Scientist: The target is a CheW-like domain-containing protein from Gluconobacter: MIGEKALVFSLGKQEFSIPISAVKEIKTWSKATPFPAALAFVEGVVNVRGSVIPLVDMARMMGVSENSNEKKAIIFLKNKDKVIGFSVSNVTDISDLDEEEFKPLPELSSDDLKYFLNGIQPVADRLIFSVNVDALFEGSLQ

The starting minibinder is: NRSARSRKIRRGFRLFLAVFWEMADNPEARRMMTDAVDNGGNNPEDIRDVLEKFFSRSEDYRALLQLQ

Predicted complex (target, then binder):
């Protein structure tokens, strides 16, 4: 939808966006309880007001370059009745992004990024990658 | 190999979420998982005990274990 607001956040030095309508809430990062047999990008589970929610390291899942050590926030995304927490480096602002302005992804060093992204939009001197929320939920059962 | 890595990540994540949401749909498993998170701190063994109690025969859980 034209004119939809997007949440802008960082994974390391790169900036990304997601539609604000997919954001349930944002909290300061906190450590998850480890999940056994967890994949490298699964930090574990957290309890948010009585709900146990999975916590995923977004940078690792998407294959963003190493040394993204600092995690300052968790973005809780919802897709229908399911909620997943994604740890990110920082949440920066809210912006008006127009899907008609998205450009095809450039040649990227990480093929994992291509799976999770819809496109890229230059905004002034910034390059903002648009995240595919359905891909983050694995398009599960939709 | 780009394609192989991407497929492993997608399969692993899908299995993780499937197990998690299957647990969340079971009221007793959800309650015990919540207790394990509240009391267990950094110890994954409490979560493992819940998973083994309720999902030891789950194909998704067994497949998830094999990815490790």
């Amino acid at each position: 939808m034209i004119g939809e607001k997007a949440l802008v956040f960082s994974l390391g030095k790169q900036e990304f966006s997601i539609p604000i309508s997919a954001v349930k809430e944002i909290k300061t990062w906190s450590k998850a309880t480890p999940f056994p047999a967890a994949l490298a990008f699964v930090e574990g589970v957290v309890n948010v007001r009585g709900s146990v929610i999975p916590l995923v390291d977004m940078a690792r899942m998407m294959g963003v370059s190493e040394n993204s050590n600092e995690k300052k926030a968790i973005i809780f995304l919802k897709n229908k009745d399911k909620v997943i927490g994604f740890s990110v480096s920082n949440v920066t602002d809210i912006s008006d992004l127009d899907e008609e302005e998205f450009k095809p992804l450039p040649e990227l060093s990480s093929d994992d990024l291509k799976y999770f992204l819809n496109g890229i939009q230059p905004v002034a001197d910034r390059l903002i990658f648009s995240v595919n929320v359905d891909a983050l939920f694995e398009g599960s059962l939709q | 190999n780009r394609s192989a890595r991407s497929r492993k990540i997608r399969r692993g994540f899908r299995l993780f979420l499937a197990v998690f949401w299957e647990m969340a749909d079971n009221p007793e498993a959800r309650r015990m998982m919540t207790d394990a998170v509240d009391n267990g701190g950094n110890n994954p063994e409490d979560i493992r005990d819940v998973l083994e109690k309720f999902f030891s025969r789950s194909e998704d859980y067994r497949a998830l274990l094999q990815l490790q």

Colleague: Every statement about binding here comes from a prediction, with structures and outcomes alike computed rather than measured.

Scientist: The first candidate is Ala18→Glu, in the binder's first helix, where the alanine has no steady target contact. What happens?

Colleague: The modelled interaction stays about the same, so the starting design remains the parent. The glutamate only grazes target Leu141, probably too little contact to matter.

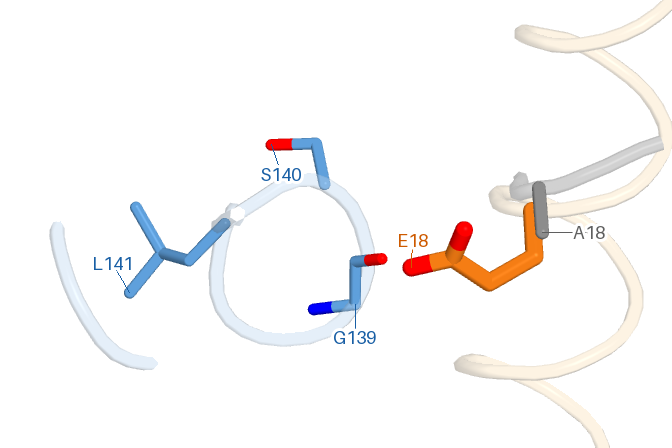
Ala18→Glu near target Gly139, Ser140 and Leu141, with the old side chain gray, the new one orange and target residues blue. Throughout, dashed lines are the polar contacts of just the one model drawn; the text goes by what most predictions agree on, which may be fewer bonds.

Scientist: What about Leu51→Lys + Leu64→Tyr? Leu51, in helix 3, rests against target Phe35 and Pro36, while Leu64, in helix 4, brushes target Phe35 and Ala37.

Colleague: The modelled interaction gets much weaker. Lys51 keeps target Pro36 and hydrogen-bonds to its backbone but loses Phe35, and Tyr64 skims target Ala38 and Leu39. A charge on this nonpolar loop may be the problem, though the pair doesn't isolate it.

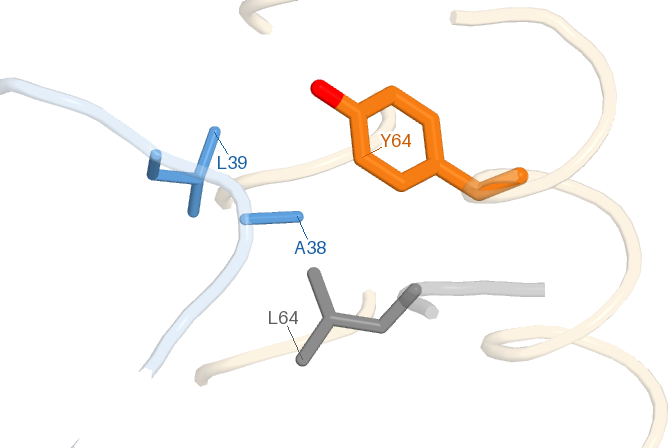
Leu64→Tyr near target Ala38 and Leu39, with the old binder laid onto the new pose.

Scientist: And Phe16→Leu + Phe20→Gln, in helix 1? Phe16 touches target Phe35, Val42 and Pro54, and Phe20 covers target Val45, Val52, Ile53 and Pro54.

Colleague: Together they weaken the modelled interaction, and the pose shifts. Leu16 keeps the same partners, but Gln20 trades the ring's contacts for a hydrogen bond to the backbone of target Val83. That bond probably doesn't repay the lost hydrophobic packing, although either substitution could contribute.

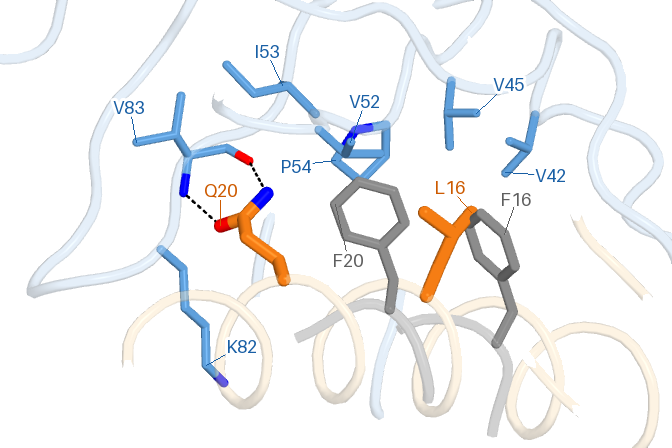
Phe16→Leu + Phe20→Gln near target Val42, Val52, Pro54 and Val83, with the old binder laid onto the new pose.

Scientist: How does Asn1→Ser + Thr34→Leu fare? Asn1, at the binder's tip, has no steady contact, and Thr34, in helix 2, touches target Val52.

Colleague: The modelled interaction gets stronger, and this candidate becomes the parent. Ser1 still makes no steady contact, while Leu34 reaches target Asn47 and Gly50 as well as Val52. That broader coverage is the likelier cause, but neither substitution appears alone.

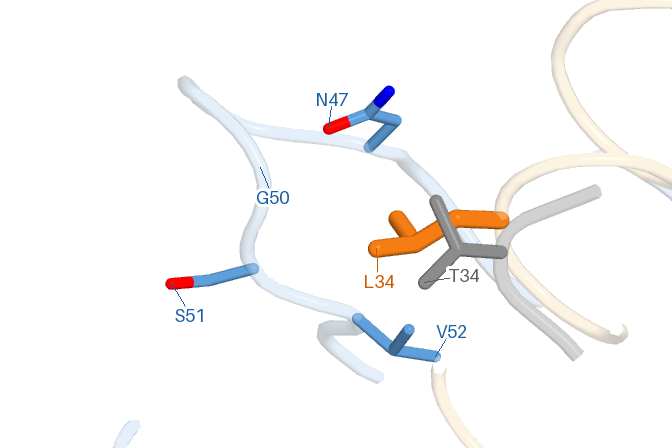
Thr34→Leu beside target Asn47, Gly50, Ser51 and Val52.

Scientist: Binder Ala24, in helix 1, has no steady target partner. What does Ala24→Gln do?

Colleague: It leaves the modelled interaction about level, and the parent stays. Gln24 hydrogen-bonds to the backbone of target Val52, while binder Val37 and Ile47 lose target Val45. The gains and losses may cancel.

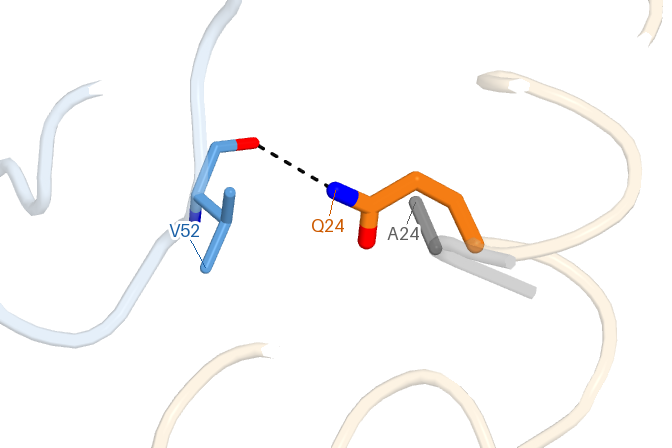
Ala24→Gln beside target Val52.

Scientist: And Leu67→Met, in helix 4, where the leucine lightly touches target Ala38?

Colleague: There is no real change in the modelled interaction, so leucine stays. Methionine finds no steady contact, which suggests little is at stake in this exchange.

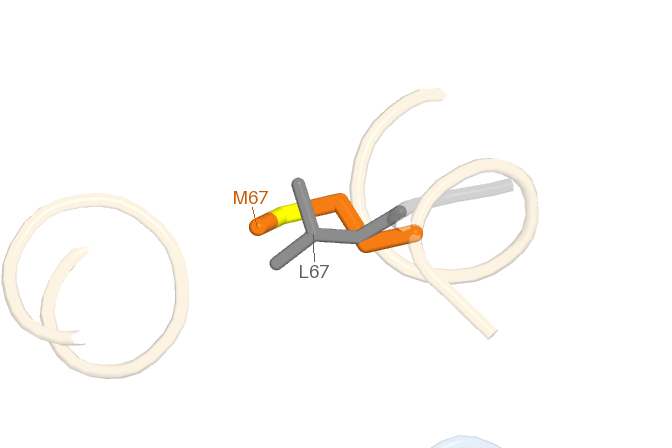
Leu67→Met, with no target residue close enough to draw.

Scientist: Binder Val37, in helix 2, sits against target Val45. What comes of Val37→Ile?

Colleague: The modelled interaction is comparable to the parent's, and valine is retained. Ile37 adds target Val52, but binder Ile47 loses target Val45. The extra carbon seems to redistribute the packing without improving it.

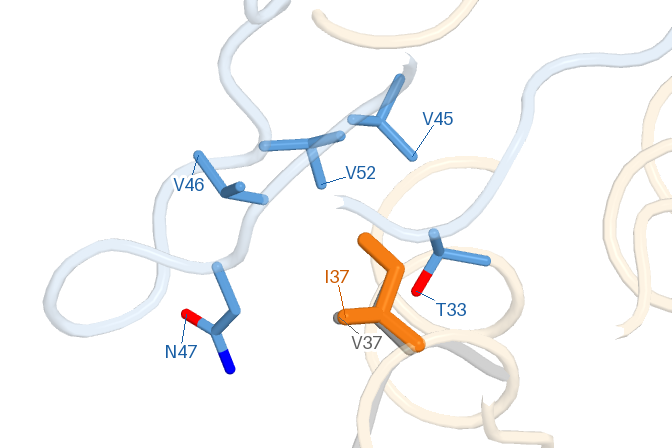
Val37→Ile among target Thr33, Val45, Val46, Asn47 and Val52.

Scientist: What about Leu51→Ser, at the leucine lying against target Phe35 and Pro36?

Colleague: That makes the modelled interaction far weaker. Serine only grazes target Pro36, and other contacts go too, including binder Trp21 with target Ile84. Both serine and the earlier lysine lose target Phe35, so this position probably needs a sizeable hydrophobic side chain to meet that ring.

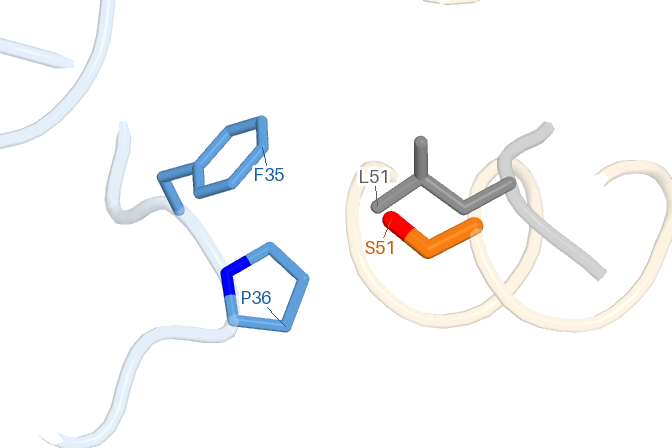
Leu51→Ser beside target Phe35 and Pro36.

Scientist: Take Leu34→Val + Val37→Ile. In the parent, Leu34 spans target Asn47, Gly50 and Val52, and Val37 meets target Val45.

Colleague: The modelled interaction holds about steady, and neither is carried forward. Val34 keeps target Asn47 and Gly50 but loses Val52, while Ile37 touches target Val45, Asn47 and Val52. The larger side chain may cover what its smaller neighbour, one helical turn away, gives up.

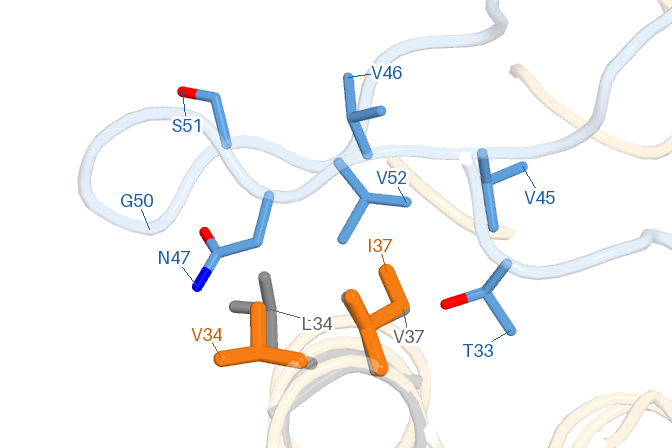
Leu34→Val + Val37→Ile near target Val45, Asn47, Gly50 and Val52.

Scientist: How about Arg2→Asp + Gly41→Ala? Arg2, in helix 1, brushes target Ser109 and Asp111, and Gly41, in a loop, hydrogen-bonds through its backbone to target Thr33.

Colleague: Little changes in the modelled interaction, so the parent stands. Asp2 has only a glancing contact with target Asp111, perhaps why the charge reversal is tolerated. Ala41 keeps the hydrogen bond, which needs no side chain.

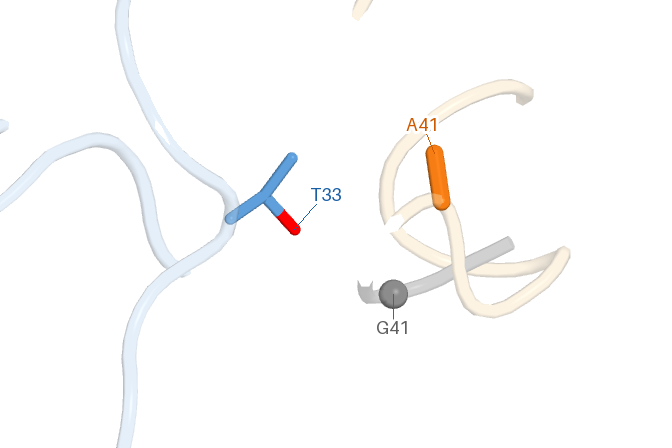
Gly41→Ala beside target Thr33.

Scientist: And Phe16→Glu + Leu67→Tyr? Here Phe16 sits among target Phe35, Leu39, Val42 and Pro54, and Leu67 skims target Ala38.

Colleague: A much weaker modelled interaction results. Glu16 touches target Phe35, Ala38 and Val42 and hydrogen-bonds to the backbone of target Leu39, but loses Pro54. Tyr67 leans on target Leu39. Placing a carboxylate among nonpolar groups strips it of water and is the likely cost, although the tyrosine can't be excluded.

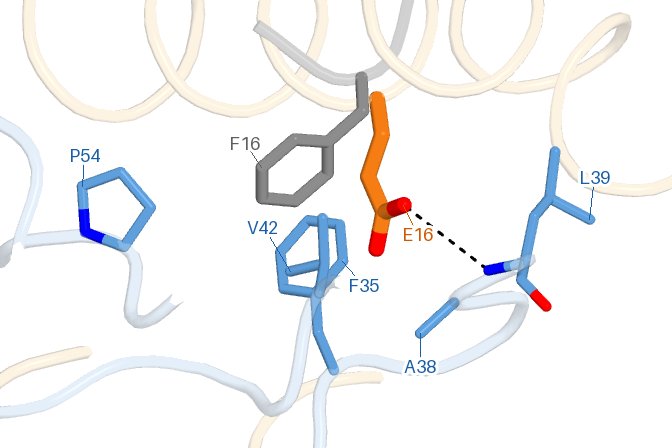
Phe16→Glu among target Phe35, Ala38, Leu39, Val42 and Pro54.

Scientist: What does Leu34→Tyr do, where leucine contacts target Asn47, Gly50 and Val52?

Colleague: The modelled interaction is essentially unchanged, and leucine stays. Tyr34 keeps target Gly50 and Val52 but not Asn47. Leucine, valine and tyrosine all reach target Gly50, unlike the starting threonine, so that contact may matter more than exact shape.

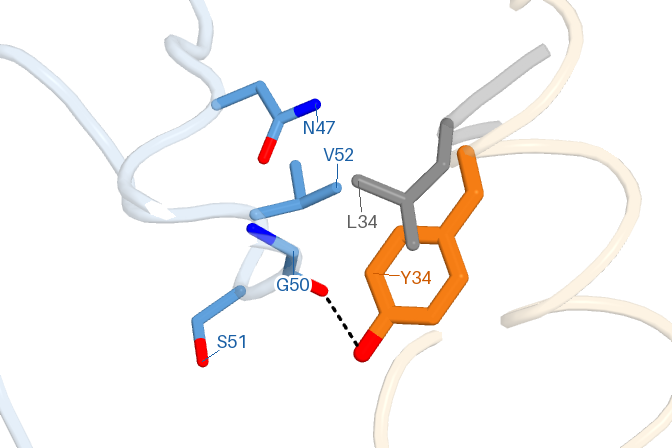
Leu34→Tyr beside target Asn47, Gly50, Ser51 and Val52.

Scientist: Binder Ile47, in helix 3, touches target Thr33, Phe35, Pro36 and Val45. What happens with Ile47→Tyr?

Colleague: The modelled interaction weakens sharply. Tyr47 contacts target Thr33, Pro34 and Pro36 but misses Phe35 and Val45, and binder Gly41 loses its hydrogen bond to target Thr33. The long, flat ring probably can't fit where the compact, branched isoleucine does.

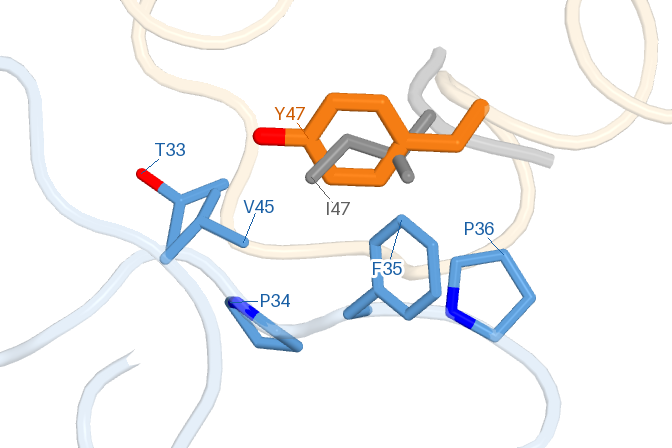
Ile47→Tyr among target Thr33, Pro34, Phe35, Pro36 and Val45.

Scientist: And Asp38→Ser, in helix 2, where the aspartate hydrogen-bonds to target Asn47?

Colleague: This strengthens the modelled interaction, and the candidate becomes the parent. Ser38 keeps the bond to target Asn47. Elsewhere, binder Ile9 gains target Met61, and binder Phe13 exchanges target Val42 for Phe86 and Leu136. A neutral hydroxyl may be cheaper to bring into the interface than a charge, but the local contacts don't explain the gain.

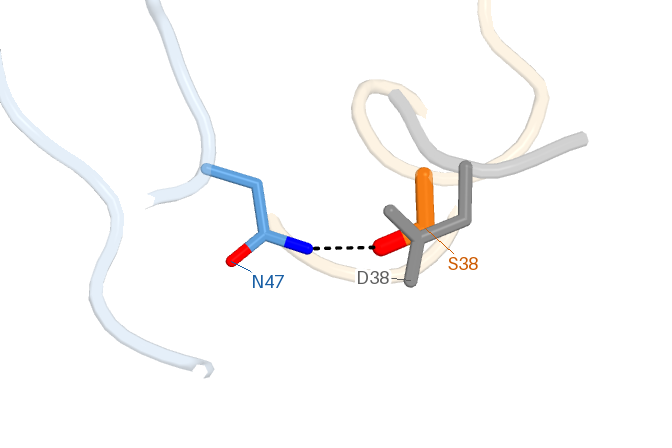
Asp38→Ser beside target Asn47.

Scientist: What about Met23→Phe + Leu64→Trp? Met23, in helix 1, touches target Val52, and Leu64 now rests against target Phe35, Ala37 and Leu39.

Colleague: The modelled interaction comes out far weaker. Phe23 still meets target Val52, while Trp64 contacts target Phe35, Pro36 and Ala37 and loses Leu39. The contacts just gained by binder Ile9 and Phe13 also disappear. The added bulk may disturb the fit, but neither ring can be singled out.

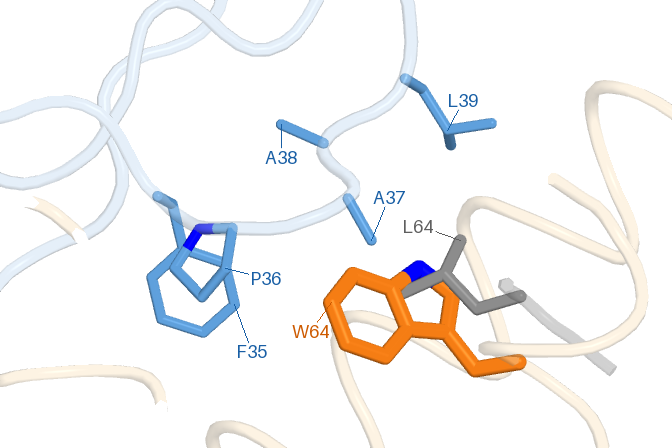
Leu64→Trp beside target Phe35, Pro36, Ala37, Ala38 and Leu39.

Scientist: How does Phe20→His fare, at the ring covering target Val45, Val52, Ile53 and Pro54?

Colleague: The modelled interaction gets weaker. His20 loses target Val45, keeps the others and hydrogen-bonds to the backbone of target Val52. As with glutamine, a new polar bond seems a poor exchange for phenylalanine's nonpolar surface.

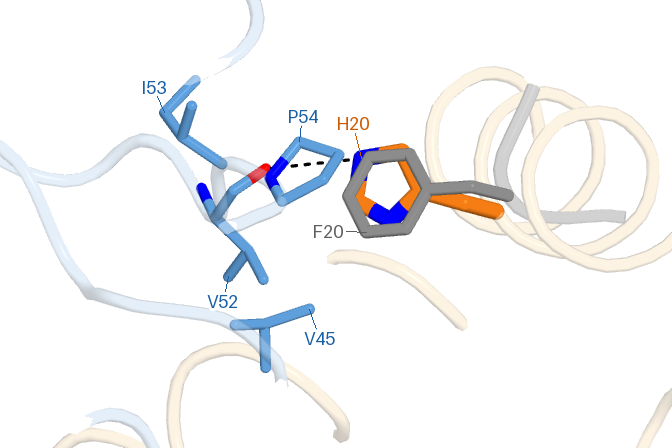
Phe20→His among target Val45, Val52, Ile53 and Pro54.

Scientist: Which design is best overall?

Colleague: The one carrying Asn1→Ser + Thr34→Leu + Asp38→Ser. Its modelled interaction is stronger than the starting design's, and its interface is confidently predicted.

Its sequence is: SRSARSRKIRRGFRLFLAVFWEMADNPEARRMMLDAVSNGGNNPEDIRDVLEKFFSRSEDYRALLQLQ

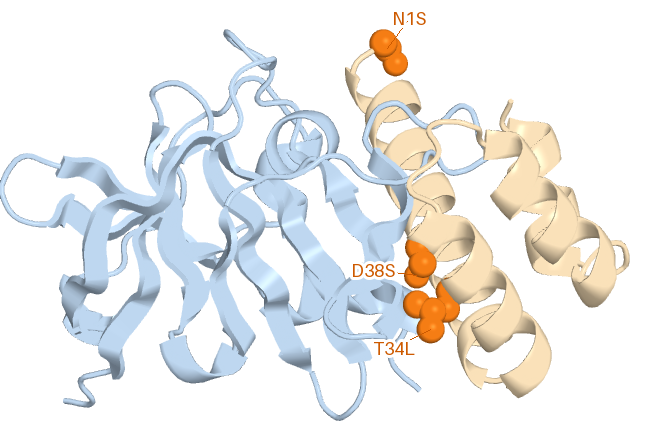
The whole final complex, with the target pale blue, the binder pale orange and the side chains that differ from the start as orange spheres.

Scientist: So what does this target want from a binder?

Colleague: The predictions favor well-fitted hydrophobic side chains over the target's Phe35–Pro36 loop and the strands bearing Val45, Val52 and Pro54. Single substitutions make the clearest case for binder Ile47 and Leu51, both branched and aliphatic, and for the nonpolar ring of Phe20. Paired substitutions suggest, less firmly, keeping binder position 16 hydrophobic and avoiding large rings at 64. Binder Ile9, Phe13, Leu17 and Trp21 extend the interface over target Phe41, Met61 and Ile84, though no candidate varies them.

Near target Asn47 and Gly50, the predictions favor leucine at binder position 34, with some freedom of shape, and a small, neutral hydrogen-bonding serine at 38. They disfavor charged or polar replacements in the hydrophobic patch, even those that gain a backbone hydrogen bond, and extra bulk where a compact side chain already fits, as at binder position 47.